Biochemist: What is the target, and where does the binder sit?

Structural biologist: It is a Roadblock/LC7 family protein from the TACK group of archaea, and the binder is a nanobody placed against its helices. All structures and outcomes here are computed, and none has been measured.

Biochemist: Here are the starting sequences, numbered sequentially rather than by an antibody scheme.

Target: MSVTQNVNENEEKLLNMILGEIPSSRVAIICDHEGNILWNSIRDNTTSYLTVDETKESLKRSIESWEKRDVLSEKIGKGKYAIVAYDKIKRITVPLPNNHLLFVSLEGEEFGNIQNIMTIVNWVEENMPL

Nanobody: EVQLQESGGGLVQAGGSLRLSCAASGSITSGYIVGWYRQAPGKQREVVAVIFFRGYIDYVDSVKGRFTISRDNAKNTVYLQMNSLKPEDTAVYYCNVLPLSNPPAQEWGKGTLVTVSS

Backbone model:
């Protein structure tokens, strides 16, 4: 018997926690392994750098990259996060359970946002099963 | 390392109120996730309420509107105000702090028993 996965409300809570806790966060998205957006949260729309289509294509590229990174997991451990920094924004992706992907767009130059995001993600995985 | 001491548990009738306190041996103002968890007999420990690094607060659905987590940074103390208590709230309540560190090393209190009689 196959199990049909519905959209998980704990994933919505994760996005809300990230936006609530990370002032520089602009967009937080959870997508499935094919790049379909499941949850999307956006802090006020003061600047919109990418279109929806550009964002979806970027998510697909991130999924493909994570599939390649996972090949090394047997030797160096589970991949935790990836960051691509541009002049205006940082784009962070984090693999989640059930082959979902967390994406967060950040502005500003704070170093600690990555650790804060990962601490929130790890806390949710431990305390609010995804 | 931070040491935690819970207090305020006890026996209370359904519909009543209790306030739990968790005194920390050092500052837990920034750089910590602080929270209350509970474990009922025969059940796994579950999160009840949490305050994140910058003050974002969340609750498990079963206590929303009835419980309030807060902290007093000057006293290094976290509180859980528990109103409209129900028998299913009966559990040992634990305070937990999780520092922003790599690797993170969370600290638990010893627990305080809350019993809600019908």
């Amino acid at each position: 018997m196959s199990v049909t996965q519905n959209v998980n409300e704990n994933e919505e809570k994760l996005l809300n926690m990230i936006l609530g806790e990370i002032p520089s966060s602009r967009v937080a998205i959870i997508c499935d392994h094919e790049g379909n957006i499941l949850w999307n949260s956006i802090r006020d729309n003061t600047t919109s750098y990418l279109t929806v289509d550009e964002t979806k294509e970027s998510l697909k590229r991130s999924i493909e990259s994570w599939e390649k990174r996972d090949v090394l997991s047997e030797k160096i451990g589970k991949g935790k996060y990836a960051i691509v920094a541009y002049d205006k924004i940082k784009r962070i992706t984090v693999p989640l359970p059930n082959n979902h992907l967390l994406f967060v767009s950040l502005e500003g130059e704070e170093f600690g946002n990555i650790q804060n995001i990962m601490t929130i993600v790890n806390w949710v995985e431990e305390n609010m099963p995804l | 390392e931070v040491q935690l001491q819970e207090s305020g548990g006890g026996l209370v009738q359904a519909g009543g109120s209790l306030r739990l306190s968790c005194a920390a041996s050092g500052s837990i103002t920034s750089g910590y996730i602080v929270g209350w968890y509970r474990q009922a007999p025969g059940k796994q420990r579950e999160v009840v309420a949490v305050i994140f690094f910058r003050g974002y607060i969340d609750y498990v659905d079963s206590v929303k509107g009835r419980f309030t987590i807060s902290r007093d940074n000057a006293k290094n103390t976290v509180y859980l105000q528990m109103n409209s208590l129900k028998p299913e709230d009966t559990a040992v309540y634990y305070c937990n702090v999780l520092p922003l560190s790599n690797p993170p090393a969370q600290e638990w209190g010893k627990g305080t028993l809350v019993t809600v009689s019908s």

How do they meet?

Structural biologist: The nanobody's I33, Y37, V47 and V50 gather around target W123. CDR2 covers target M17 and E21, and CDR3 reaches target Q115, N116 and T119. Mutations are always in the nanobody, and the parent is the best design so far.

Biochemist: What happens with I33Y in CDR1 and Y56K in CDR2?

Structural biologist: A large predicted loss. In the parent, I33 packs against target W123, while Y56 lies across target N16, M17, G20 and E21. The variant has no reliable pose, so crowding at 33 and the missing ring at 56 are only possible causes.

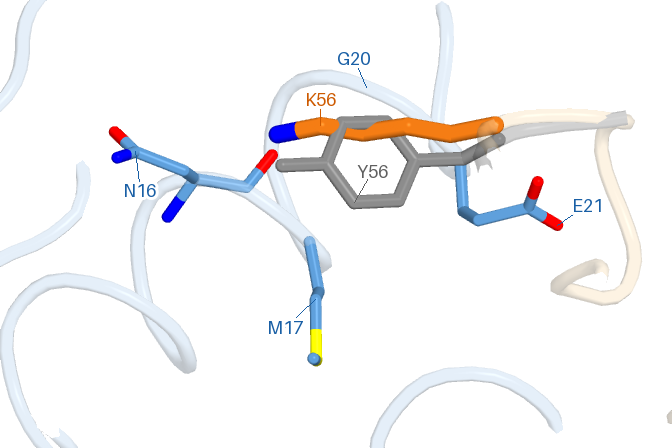
Y56K laid onto the parent's pose by target N16, M17, G20 and E21, with the old side chain gray, the new orange and target residues blue. These views use one predicted model apiece and draw its polar contacts as dashes; the discussion ignores those that don't recur across predictions.

Biochemist: And G55Y with Y56Q, both in CDR2?

Structural biologist: That is a predicted loss. Both parent residues make backbone hydrogen bonds to target E21. Y55 merely grazes it, Q56 finds no stable contact, and the nanobody's L100 leaves target Q115. Moving the ring one position along apparently does not replace its packing.

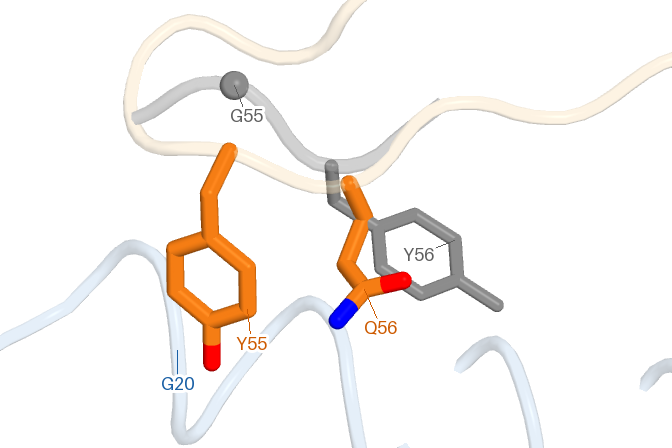
G55Y and Y56Q near target G20, with the parent laid onto the variant's pose.

Biochemist: How about G55R with Y56L?

Structural biologist: The prediction is again a loss. R55 has no lasting contact despite the acidic target E21 nearby, and L56 only brushes target M17. The nanobody's D61 also loses its salt bridge to target K13. Leucine may be too small to cover tyrosine's patch, though either mutation could be responsible.

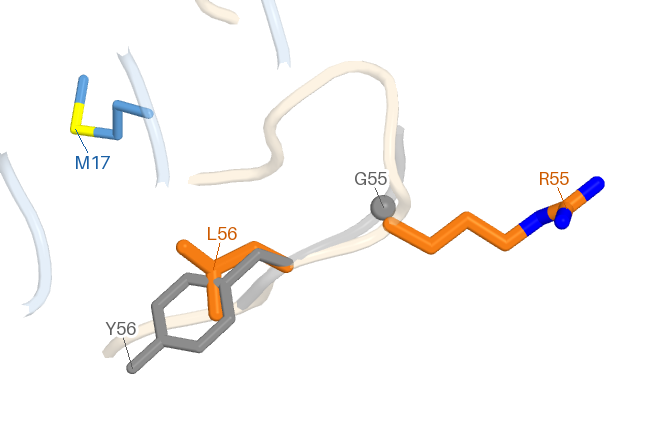
G55R and Y56L near target M17, with the parent laid onto the variant's pose.

Biochemist: What about I33T with F53H in CDR2?

Structural biologist: The predicted loss is large. I33's packing on target W123 and F53's on target N116 and T119 give way to an uncertain pose. Both replacements are more polar, but their effects cannot be separated.

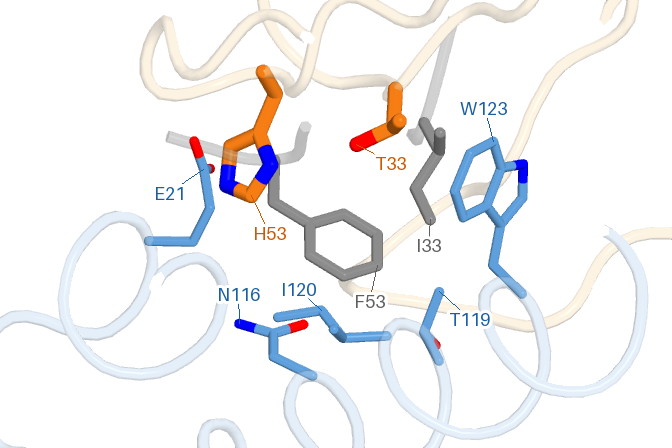
I33T and F53H with target E21, N116, T119, I120 and W123.

Biochemist: Y56E with L100I in CDR3?

Structural biologist: This variant shows a predicted loss, with no dependable pose. Glutamate might be repelled by target E21, where tyrosine packed. Isoleucine branches closer to the backbone and might fit leucine's place on target Q115, N116 and T119 less well.

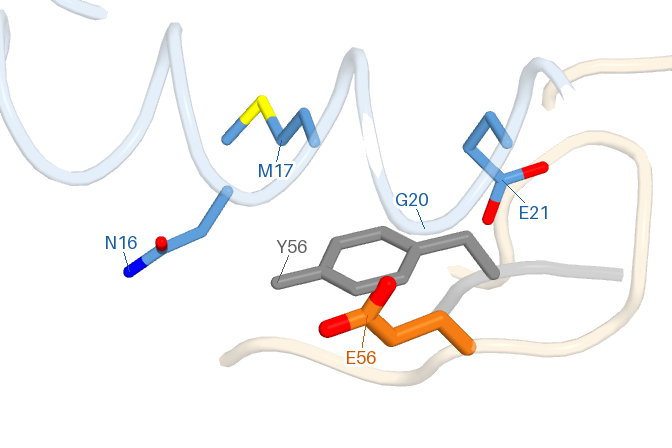
Y56E beside target N16, M17, G20 and E21.

Biochemist: What do F52H in CDR2 and Q106K in CDR3 do?

Structural biologist: They bring a large predicted loss. F52 sits among target M17, E21, I120 and W123, whereas Q106 scarcely reaches target E126. I suspect polar histidine in that mostly greasy spot, but the variant has no trustworthy pose to check.

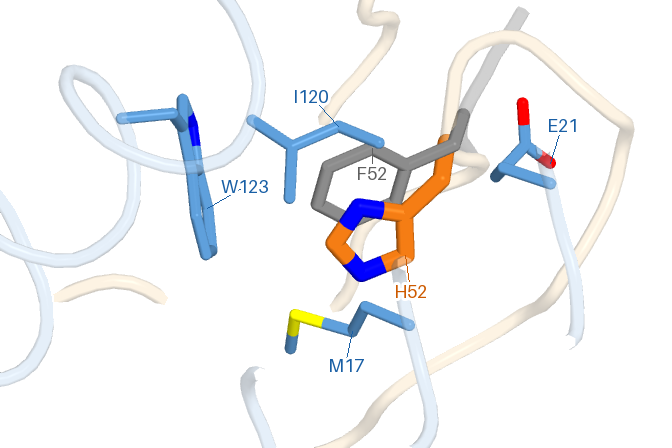
F52H laid onto the parent's pose among target M17, E21, I120 and W123.

Biochemist: And F52L with G55N?

Structural biologist: A predicted gain, so this becomes the parent. L52 stays hydrophobic and keeps target M17 and E21, though it gives up I120 and W123. N55 preserves the backbone hydrogen bond to target E21, and the nanobody's L100 loses target Q115. These contacts do not explain the gain, and neither mutation can be credited alone.

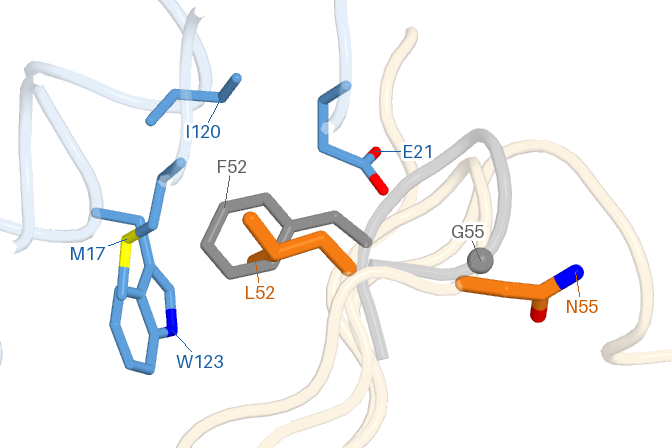
F52L and G55N with target M17, E21, I120 and W123.

Biochemist: What does F53G do by itself?

Structural biologist: It gives a large predicted gain and is carried forward. F53 packed on target N116, T119 and I120 and made a backbone hydrogen bond to E21, which glycine hardly touches. The pose shifts: the nanobody's R54 leaves target E21, G31 gains a backbone hydrogen bond to it, L52 reaches target I120 and V47 meets target N127. Removing the ring, or freeing the backbone, probably lets the nanobody settle better.

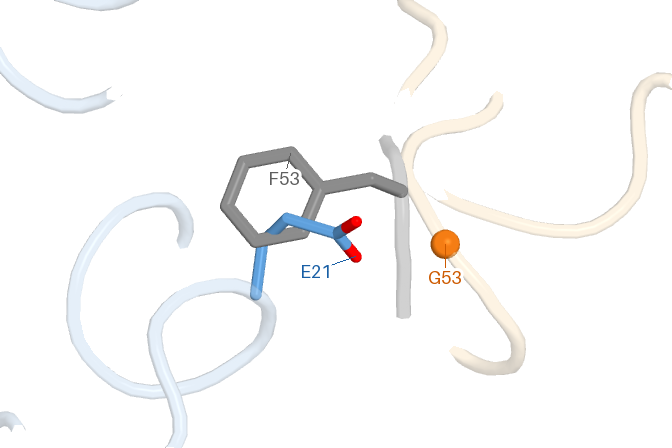
F53G near target E21, with the parent laid onto the variant's pose.

Biochemist: D58E in CDR2 with P104S in CDR3?

Structural biologist: The pair earns a predicted gain and joins the parent. E58 keeps aspartate's packing and salt bridge with target K13, and position 104 has no stable contact before or after. The nanobody's P103 moves from target T119 to Q115, while N102 loses its backbone hydrogen bond to Q115 and L52 leaves target I120. A longer acid or a looser loop might help, but the contacts do not settle it.

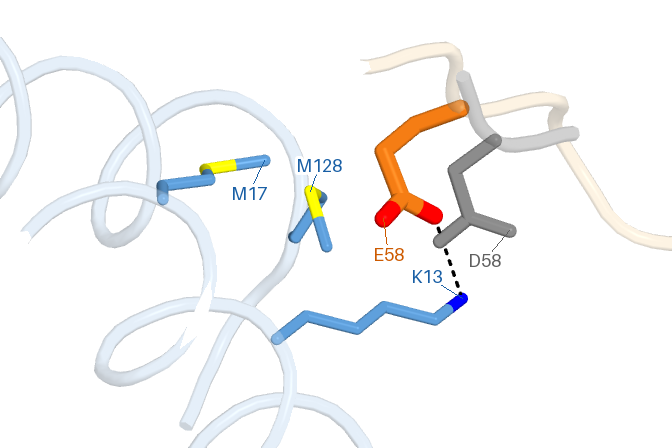
D58E with target K13, M17 and M128.

Biochemist: How does Y59R in CDR2 fare with L100Q?

Structural biologist: It comes out as a predicted loss. Neither residue at 59 holds the target steadily. L100 now packs on target E21, N116, T119 and I120, with a backbone hydrogen bond to T119. Glutamine keeps all that and adds a hydrogen bond to E21, though the nanobody's backbone bond to E21 passes from G31 to G53. Burying an amide may cost more than the added bond returns.

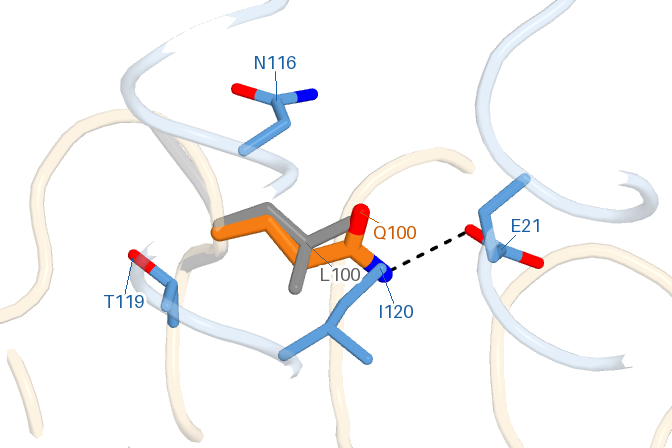
L100Q among target E21, N116, T119 and I120.

Biochemist: L100N with its CDR3 neighbor S101L?

Structural biologist: A loss is predicted here too. N100 hydrogen bonds to target Q115, N116 and T119 but gives up leucine's packing on E21 and I120. L101 lacks serine's backbone bond to target N116. The nanobody's Y32 gains target E21 and N116, while L98 loses target T119 and W123. The new polar contacts seem a poor trade for hydrophobic packing.

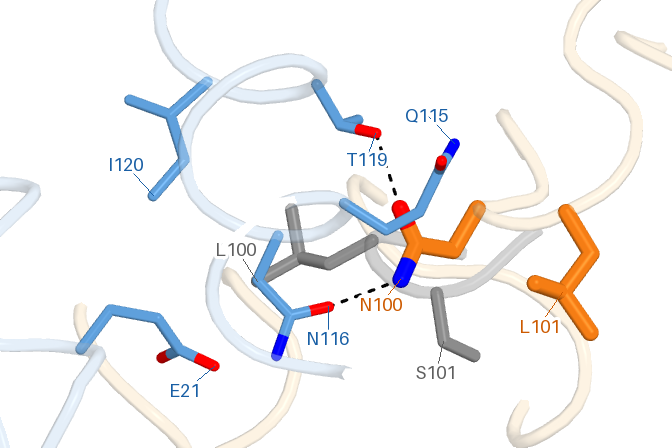
L100N and S101L with target E21, Q115, N116, T119 and I120.

Biochemist: What about I33Q with L52V?

Structural biologist: The result is a large predicted loss, with no convincing pose. Glutamine puts a polar group where isoleucine met target W123, and valine may be too short to reach target M17 and E21 as leucine did.

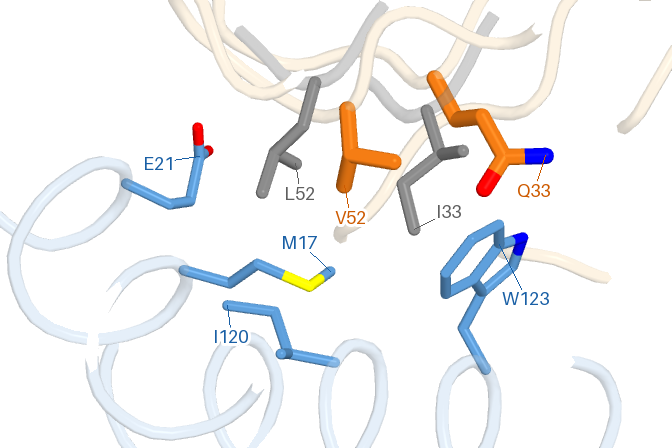
I33Q and L52V with target M17, E21, I120 and W123.

Biochemist: And Y56H with L98E in CDR3?

Structural biologist: Together they give a predicted loss. H56 retains tyrosine's packing on target N16 and M17. E98 keeps target T119 but loses W123, and the nanobody's L100 slips off target I120. That points toward the charge at 98, without clearing histidine.

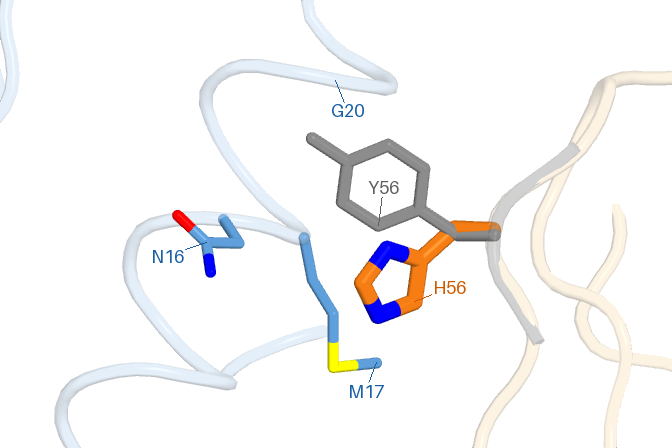
Y56H beside target N16, M17 and G20.

Biochemist: Y59N alone?

Structural biologist: The prediction is essentially unchanged, and the parent stays. Neither side chain has a steady target contact. This tolerance hints that L100Q drove the loss when paired with Y59R, although arginine could behave differently.

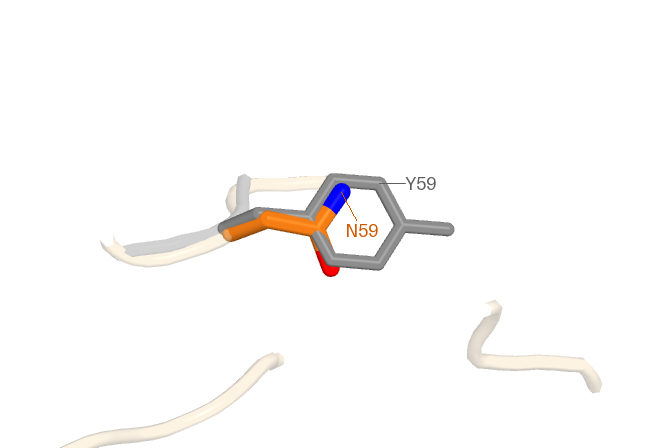
Y59N, with no target residue close enough to draw.

Biochemist: V50P in CDR2 with L100R?

Structural biologist: This pair suffers a large predicted loss. P50 still packs on target W123, though proline may strain the strand. R100 hydrogen bonds to target Q115 and N116 but abandons E21, T119 and I120. The nanobody's L98 loses target W123, and G31 and S101 lose their backbone bonds. Again, a polar residue at 100 may be part of the cost.

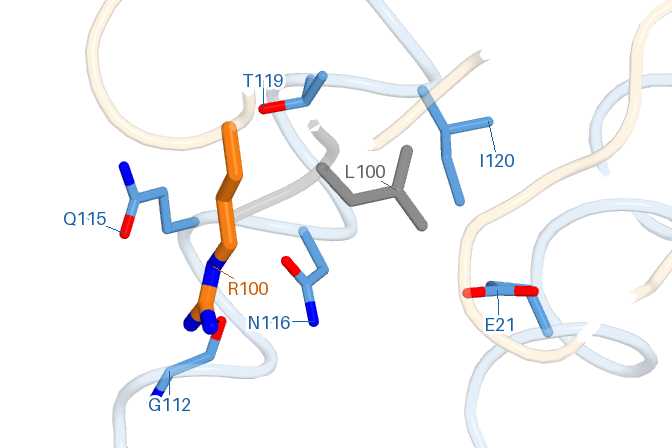
L100R with target E21, Q115, N116, T119 and I120.

Biochemist: What happens with I33R and G53T?

Structural biologist: A large loss is predicted, and the pose is unresolved. Arginine replaces a compact hydrophobic contact with target W123, while threonine restores bulk where glycine only skimmed target E21. Either could disturb the fit.

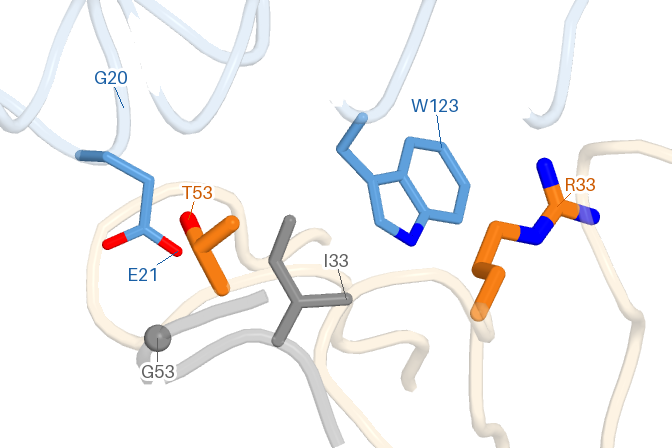
I33R and G53T with target G20, E21 and W123.

Biochemist: Which design is best overall, and what does this target want?

Structural biologist: The one carrying F52L, F53G, G55N, D58E and P104S, a large predicted gain over the start with a confidently modelled interface.

Final nanobody: EVQLQESGGGLVQAGGSLRLSCAASGSITSGYIVGWYRQAPGKQREVVAVILGRNYIEYVDSVKGRFTISRDNAKNTVYLQMNSLKPEDTAVYYCNVLPLSNPSAQEWGKGTLVTVSS

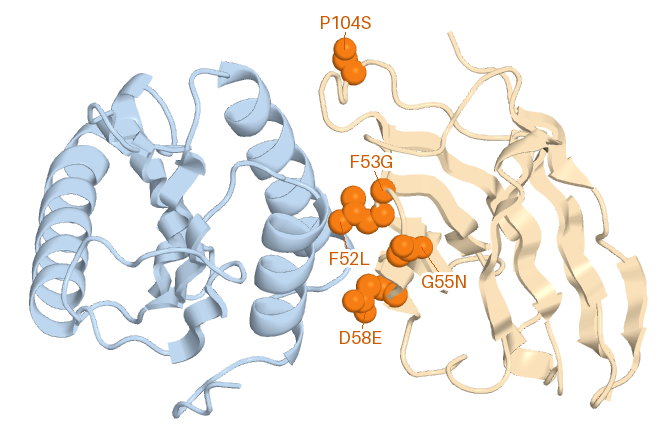
The final complex, target pale blue and nanobody pale orange, with side chains that differ from the start as orange spheres.

Structural biologist: The predictions favor hydrophobic nanobody side chains around target W123, namely I33, V47, V50 and L98, with Y37 supplying a hydrogen bond. They favor L52 and Y56 over target M17, glycine at 53, an acid at 58 facing target K13, and L100 against target T119 and I120. Backbone bonds from G31 and S101 hold target E21 and N116, while position 59 accepts asparagine.

Avoid restoring phenylalanine at 53 or trading hydrophobic packing for polar groups at 33, 98 and 100, and be wary of replacing Y56. Only the preference at 53 rests on a single mutation; the other warnings are inferred from pairs.